# Side-chain swaps in a nanobody directed at a DUF86 protein

The target is a DUF86 domain-containing protein from Bacillaceae.

Target sequence: MKGITEKQRIFLTQYAGLLQEIDDAAQYAGECYIQGDEDIADRLLASVSTGLIPYNPENMTLTSIFIEDKEAMDQLQHHYSAVLTATQLTEEFTSTKEKMQFLHETFIPALHQWHLTVQKYNPNGGNQYAPH

Starting nanobody, numbered sequentially along the chain: QVQLQESGGGLVQAGGSLRLSCAASGNERSLRLLGWYRQAPGKEREFVAAILRAGIAFYADSVKGRFTISRDNAKNTVYLQMNSLKPEDTAVYYCASLLAGYWGQGTQVTVSS

All structures and binding outcomes here are predictions drawn from modeled interfaces, not measurements.

## Step 1: A54G

The first swap removes the methyl group of the nanobody's Ala54, in CDR2, which makes a backbone hydrogen bond to target Glu21. Upon A54G, the complex is predicted to form less readily, and the starting design stays. No reliable pose emerges. Glycine can make the same bond, so the cost may lie in a more flexible loop.

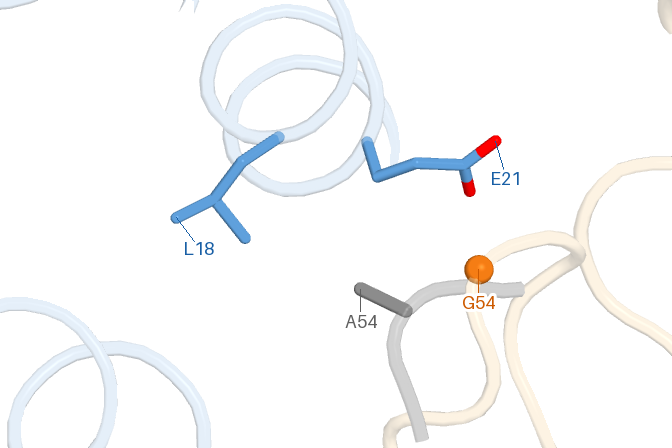
Close-up of A54G with target Leu18 and Glu21, showing the old side chain in gray, the new one in orange and target residues in blue. Each close-up shows one of several predicted models, with close polar atoms joined by dashes; the discussion ignores those that don't recur across predictions.

## Step 2: L33T

Leu33, in CDR1, rests against target Tyr28. Against the target, L33T makes for a much worse predicted binder and is dropped. The docking becomes uncertain, perhaps because the shorter, more polar threonine covers the aromatic ring poorly.

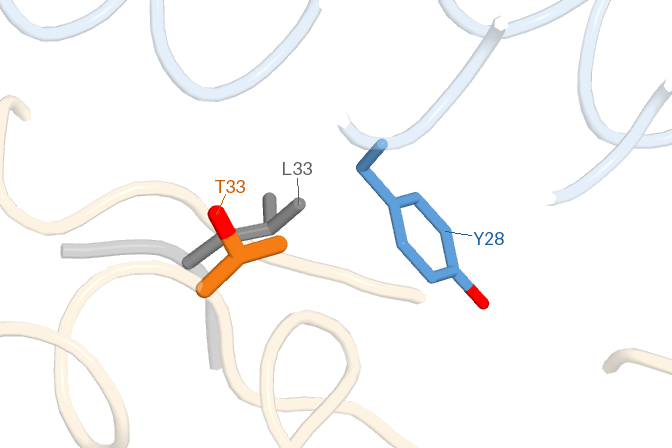
L33T beside target Tyr28.

## Step 3: L98N

Leu98, in CDR3, also leans on target Tyr28. The model output for L98N is impaired binding, so leucine remains. The nanobody cannot be placed with confidence. An amide of similar size is probably a poor substitute for hydrocarbon against this ring.

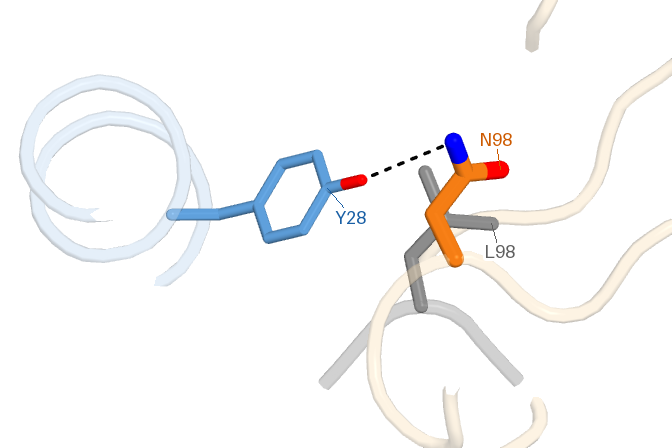
L98N beside target Tyr28.

## Step 4: L52F

Leu52, in CDR2, lies against target Glu21 and Ala25. With L52F, the modeled complex forms less readily, and the swap is discarded. There is no dependable structure to inspect, but a rigid ring may be too bulky this close to the target helix.

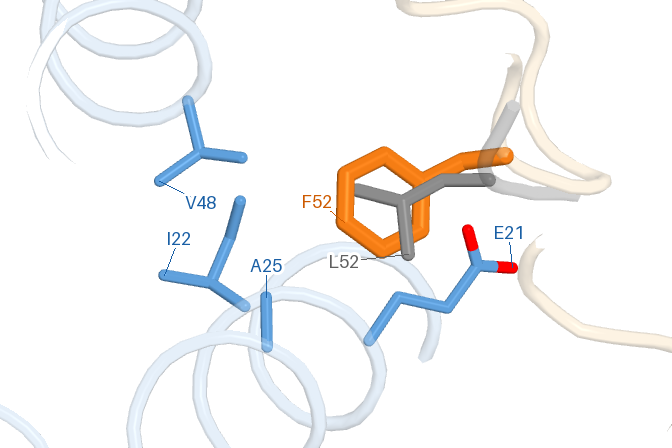
L52F with target Glu21, Ile22, Ala25 and Val48.

## Step 5: F58H

Phe58, in CDR2, contacts target Arg43 and Leu44. F58H is expected to make a far worse binder and is set aside. Its binding mode is unresolved. Histidine keeps a ring but adds polarity, which probably suits neither the leucine nor the hydrocarbon stem of the arginine.

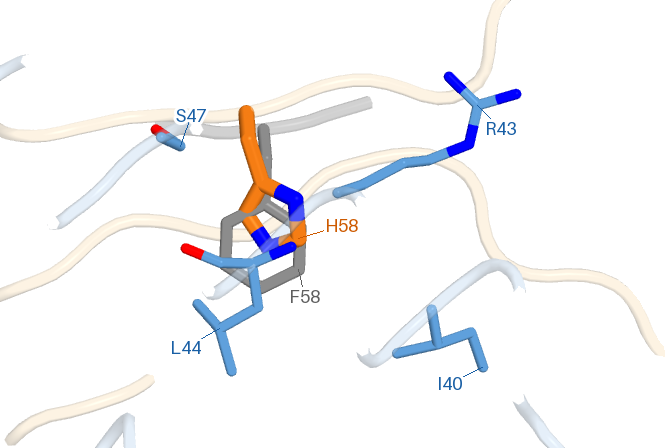
F58H with target Ile40, Arg43, Leu44 and Ser47.

## Step 6: I56A

Ile56, in CDR2, sits on target Ser47 and Val48. For I56A, the model gives severely impaired binding, and isoleucine is kept. No trustworthy pose results. A lone methyl group likely leaves this largely nonpolar patch unfilled.

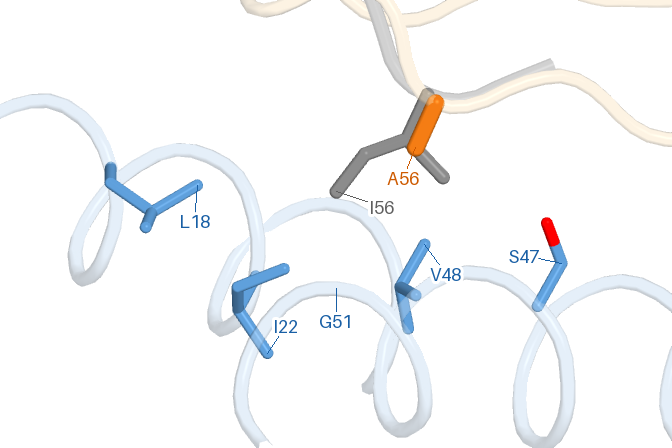
I56A with target Leu18, Ile22, Ser47, Val48 and Gly51.

## Step 7: F58I

This swap returns to the nanobody's Phe58, over target Arg43 and Leu44. Upon F58I, the complex is predicted to form far more readily, and this becomes the best design so far. Ile58 touches the same residues, so the list of partners does not explain the gain. A compact, branched hydrocarbon may fit them better than a flat ring, while avoiding the polarity of histidine.

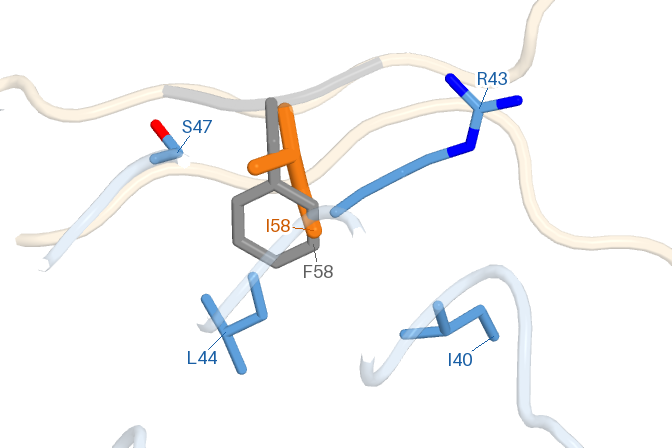
F58I with target Ile40, Arg43, Leu44 and Ser47.

## Step 8: L52F

With Ile58 in place, the nanobody's Leu52 lies against target Glu21. Here L52F makes for a much worse predicted binder than the best design so far and is not retained. The pose is again uncertain. A loss in both backgrounds suggests that the site has little room for a ring.

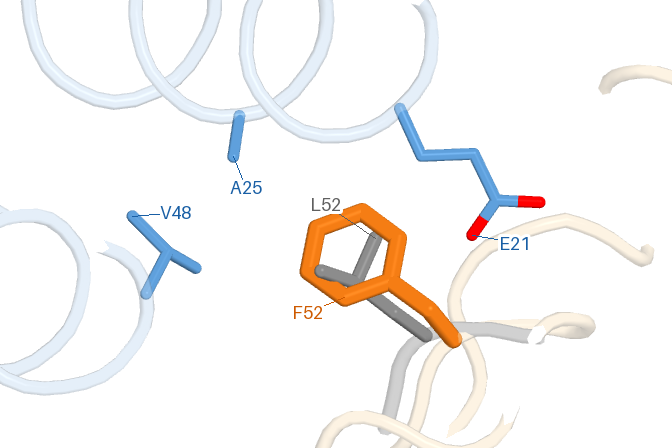
L52F with target Glu21, Ala25 and Val48.

## Step 9: L99V

Leu99, in CDR3, spans target Asp24 and Tyr28. The model output for L99V is greatly impaired binding, so leucine stays. No convincing placement is found. Valine is also nonpolar but shorter, which suggests that reach matters here.

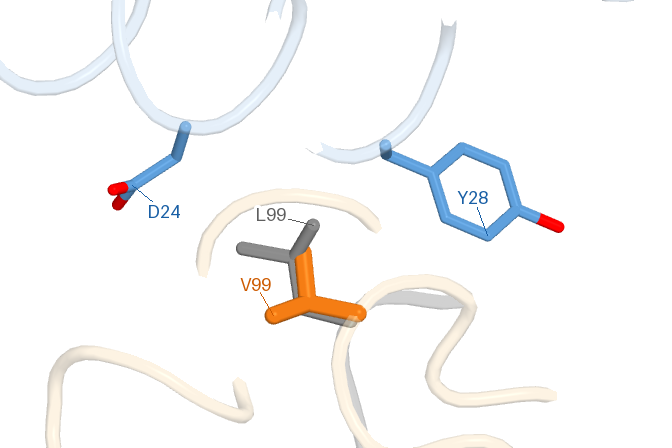
L99V with target Asp24 and Tyr28.

## Step 10: R29K

Arg29, in CDR1, only grazes target Asp24. Upon R29K, the modeled complex forms about as readily, and the swap is not carried forward. Lys29 sits more snugly against Asp24, to no clear benefit. Both side chains are long and positive, and they appear interchangeable at this edge of the interface.

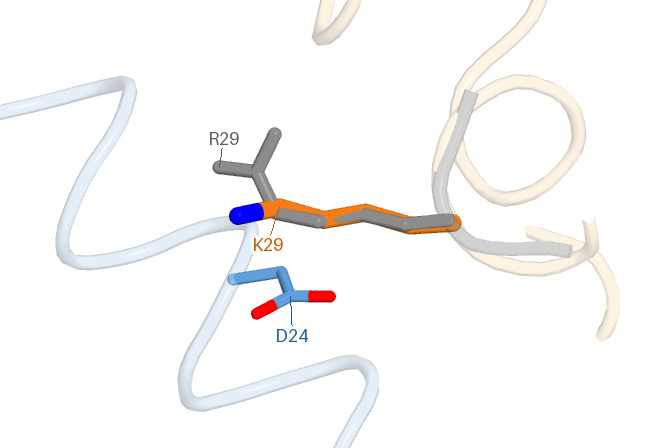
R29K beside target Asp24.

## Step 11: L98N

The nanobody's Leu98 still rests on target Tyr28 in the Ile58 design. In this background, L98N makes for a worse predicted binder and is dropped. Asn98 leaves the tyrosine and merely brushes target Asp37 and Ile40, while the nanobody's Leu52 loses its contact with target Glu21. The leucine therefore seems to help hold the whole nanobody in position.

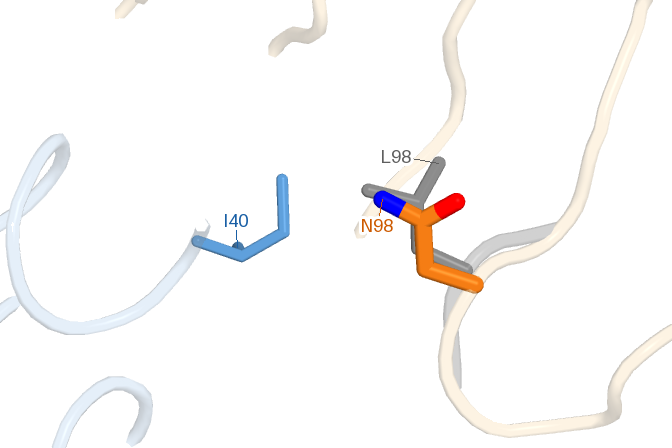
L98N near target Ile40, with the old binder superimposed on the new pose.

## Step 12: A54E

The nanobody's Ala54 retains its backbone hydrogen bond to target Glu21. For A54E, the model gives sharply impaired binding, and alanine is kept. The arrangement of the complex is unclear, but a larger, negative side chain could crowd the site and repel Glu21. Together with the glycine result, this suggests a position that needs a small side chain.

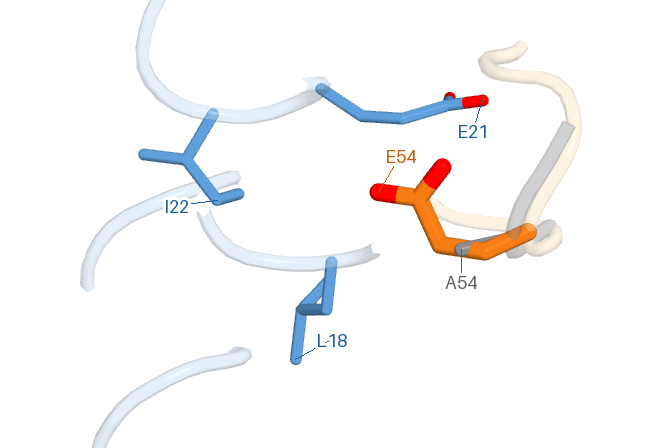
A54E with target Leu18, Glu21 and Ile22.

## Step 13: I56S

This step revisits the nanobody's Ile56, on target Ser47 and Val48. Upon I56S, the complex is expected to form far less readily, so the swap is discarded. Ser56 only skims Ser47 and no longer reaches Val48. As with alanine, the likely cause is lost nonpolar bulk.

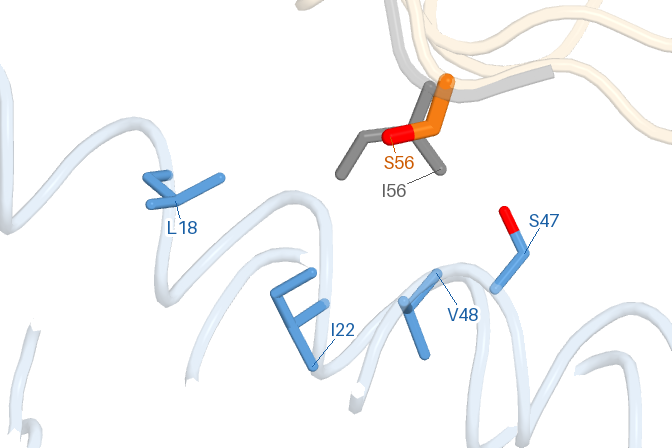
I56S with target Leu18, Ile22, Ser47 and Val48.

## Step 14: I56F

The same isoleucine, against target Ser47 and Val48, now becomes aromatic. I56F makes for an essentially unchanged predicted binder, and Ile56 stays. The ring keeps Val48, gives up Ser47 and reaches target Leu18, Ile22 and Gly51. The patch appears to accept either large hydrophobic residue, although wider contact brings no evident gain.

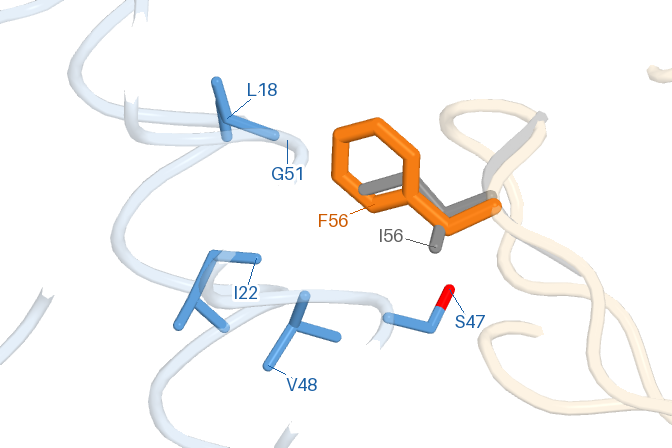
I56F with target Leu18, Ile22, Ser47, Val48 and Gly51.

## Step 15: L99P

The nanobody's Leu99 contacts target Asp24 and Tyr28. The model output for L99P is heavily impaired binding, and the swap is set aside. Pro99 keeps Tyr28 but not Asp24, and the backbone hydrogen bond between the nanobody's Tyr59 and target Arg43 disappears. Like valine, proline lacks leucine's reach, and its constrained backbone may also shift how the nanobody sits.

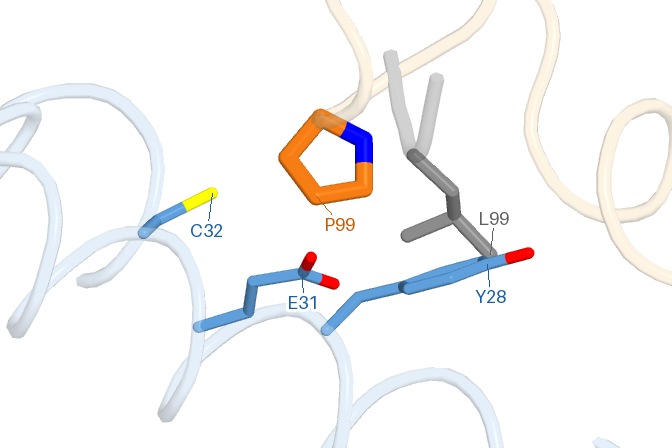
L99P with target Tyr28, Glu31 and Cys32, the old binder overlaid on the new pose.

## Step 16: R32S

Arg32, in CDR1, lies along target Gln20 and Glu21 and forms a salt bridge with Asp24. Upon R32S, the complex is predicted to form more readily, making this the best design so far. Ser32 gives up the salt bridge and hydrogen-bonds to Glu21. In this design, the nanobody's Arg53 also forms a salt bridge with Glu21. An exposed ion pair can be worth little, and a small hydroxyl side chain may let the loops settle more comfortably.

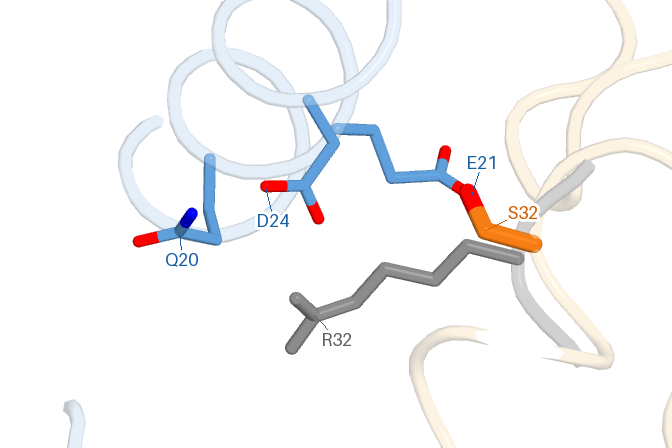
R32S with target Gln20, Glu21 and Asp24.

## Step 17: I58H

In the design carrying Ser32, the nanobody's Ile58 covers target Arg43 and Leu44. Against the target, I58H makes for a far worse predicted binder, so isoleucine remains. Once more, histidine yields no credible pose, which supports the inference that this site prefers a nonpolar side chain.

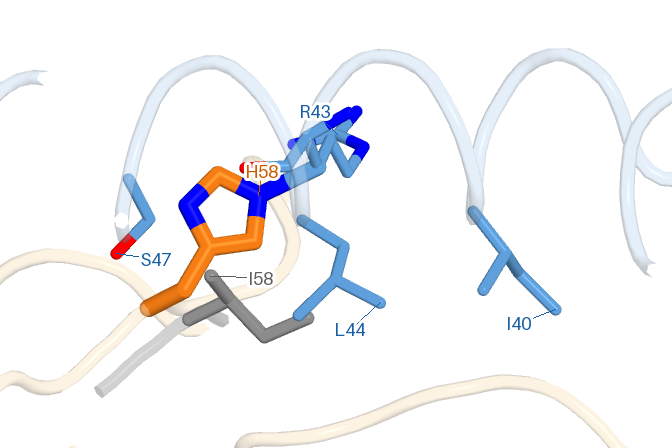
I58H with target Ile40, Arg43, Leu44 and Ser47.

## Step 18: S32N

The nanobody's Ser32 hydrogen-bonds to target Glu21. For S32N, the model gives impaired binding, and serine is kept. Asn32 still touches Glu21, but its hydrogen bond goes to target Asp24. Since arginine also engages Asp24 and trails serine, small size or a direct bond to Glu21 may be what counts.

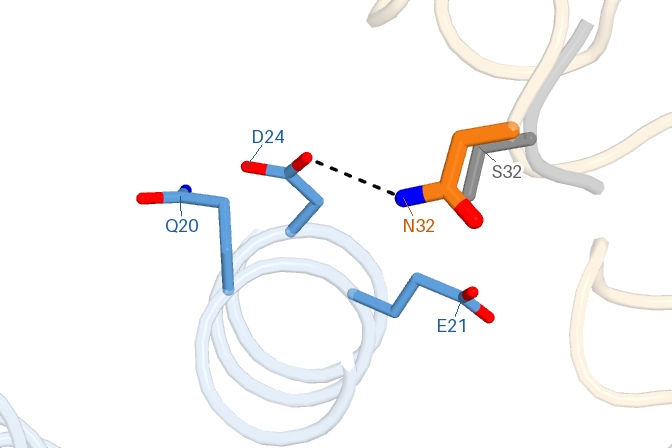
S32N with target Gln20, Glu21 and Asp24.

## The final design and what the target favors

The best design overall carries F58I and R32S. It has a confidently modeled interface and is predicted to bind far better than the starting nanobody.

Final sequence: QVQLQESGGGLVQAGGSLRLSCAASGNERSLSLLGWYRQAPGKEREFVAAILRAGIAIYADSVKGRFTISRDNAKNTVYLQMNSLKPEDTAVYYCASLLAGYWGQGTQVTVSS

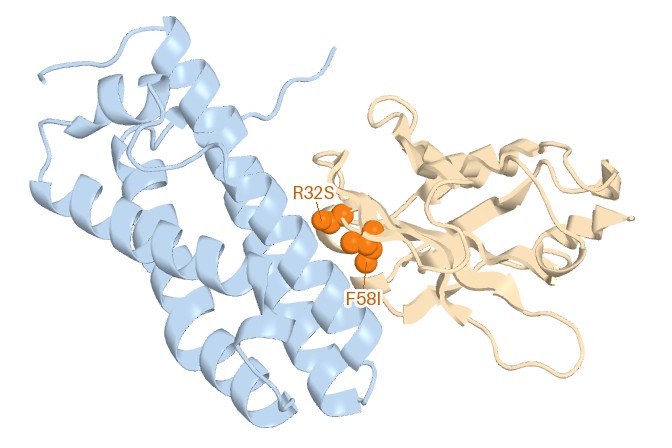
The whole final complex, with the target in pale blue, the binder in pale orange and the side chains that differ from the start as orange spheres.

The predictions favor nonpolar side chains of well-matched shape on the target's helices. Leucines at nanobody positions 33, 98 and 99 gather around target Tyr28, and every shorter or more polar replacement tried is disfavored. In CDR2, position 58 does best with isoleucine over target Arg43 and Leu44, position 56 needs a large hydrophobic residue on target Val48, and position 52 prefers leucine to phenylalanine.

Around target Glu21, the models favor small residues: serine at nanobody position 32 and alanine at 54. Position 29 accepts either arginine or lysine. The remaining contacts are not tested by swaps: the nanobody's Arg53 with target Glu21, Phe47 with target Ile40, the Ala57 backbone with target Ser47, and the Tyr59 backbone and Asp61 side chain with target Arg43.

The predictions argue against histidine at 58, small residues at 56, glycine or glutamate at 54, and any thinning of the leucine cluster around the target's Tyr28.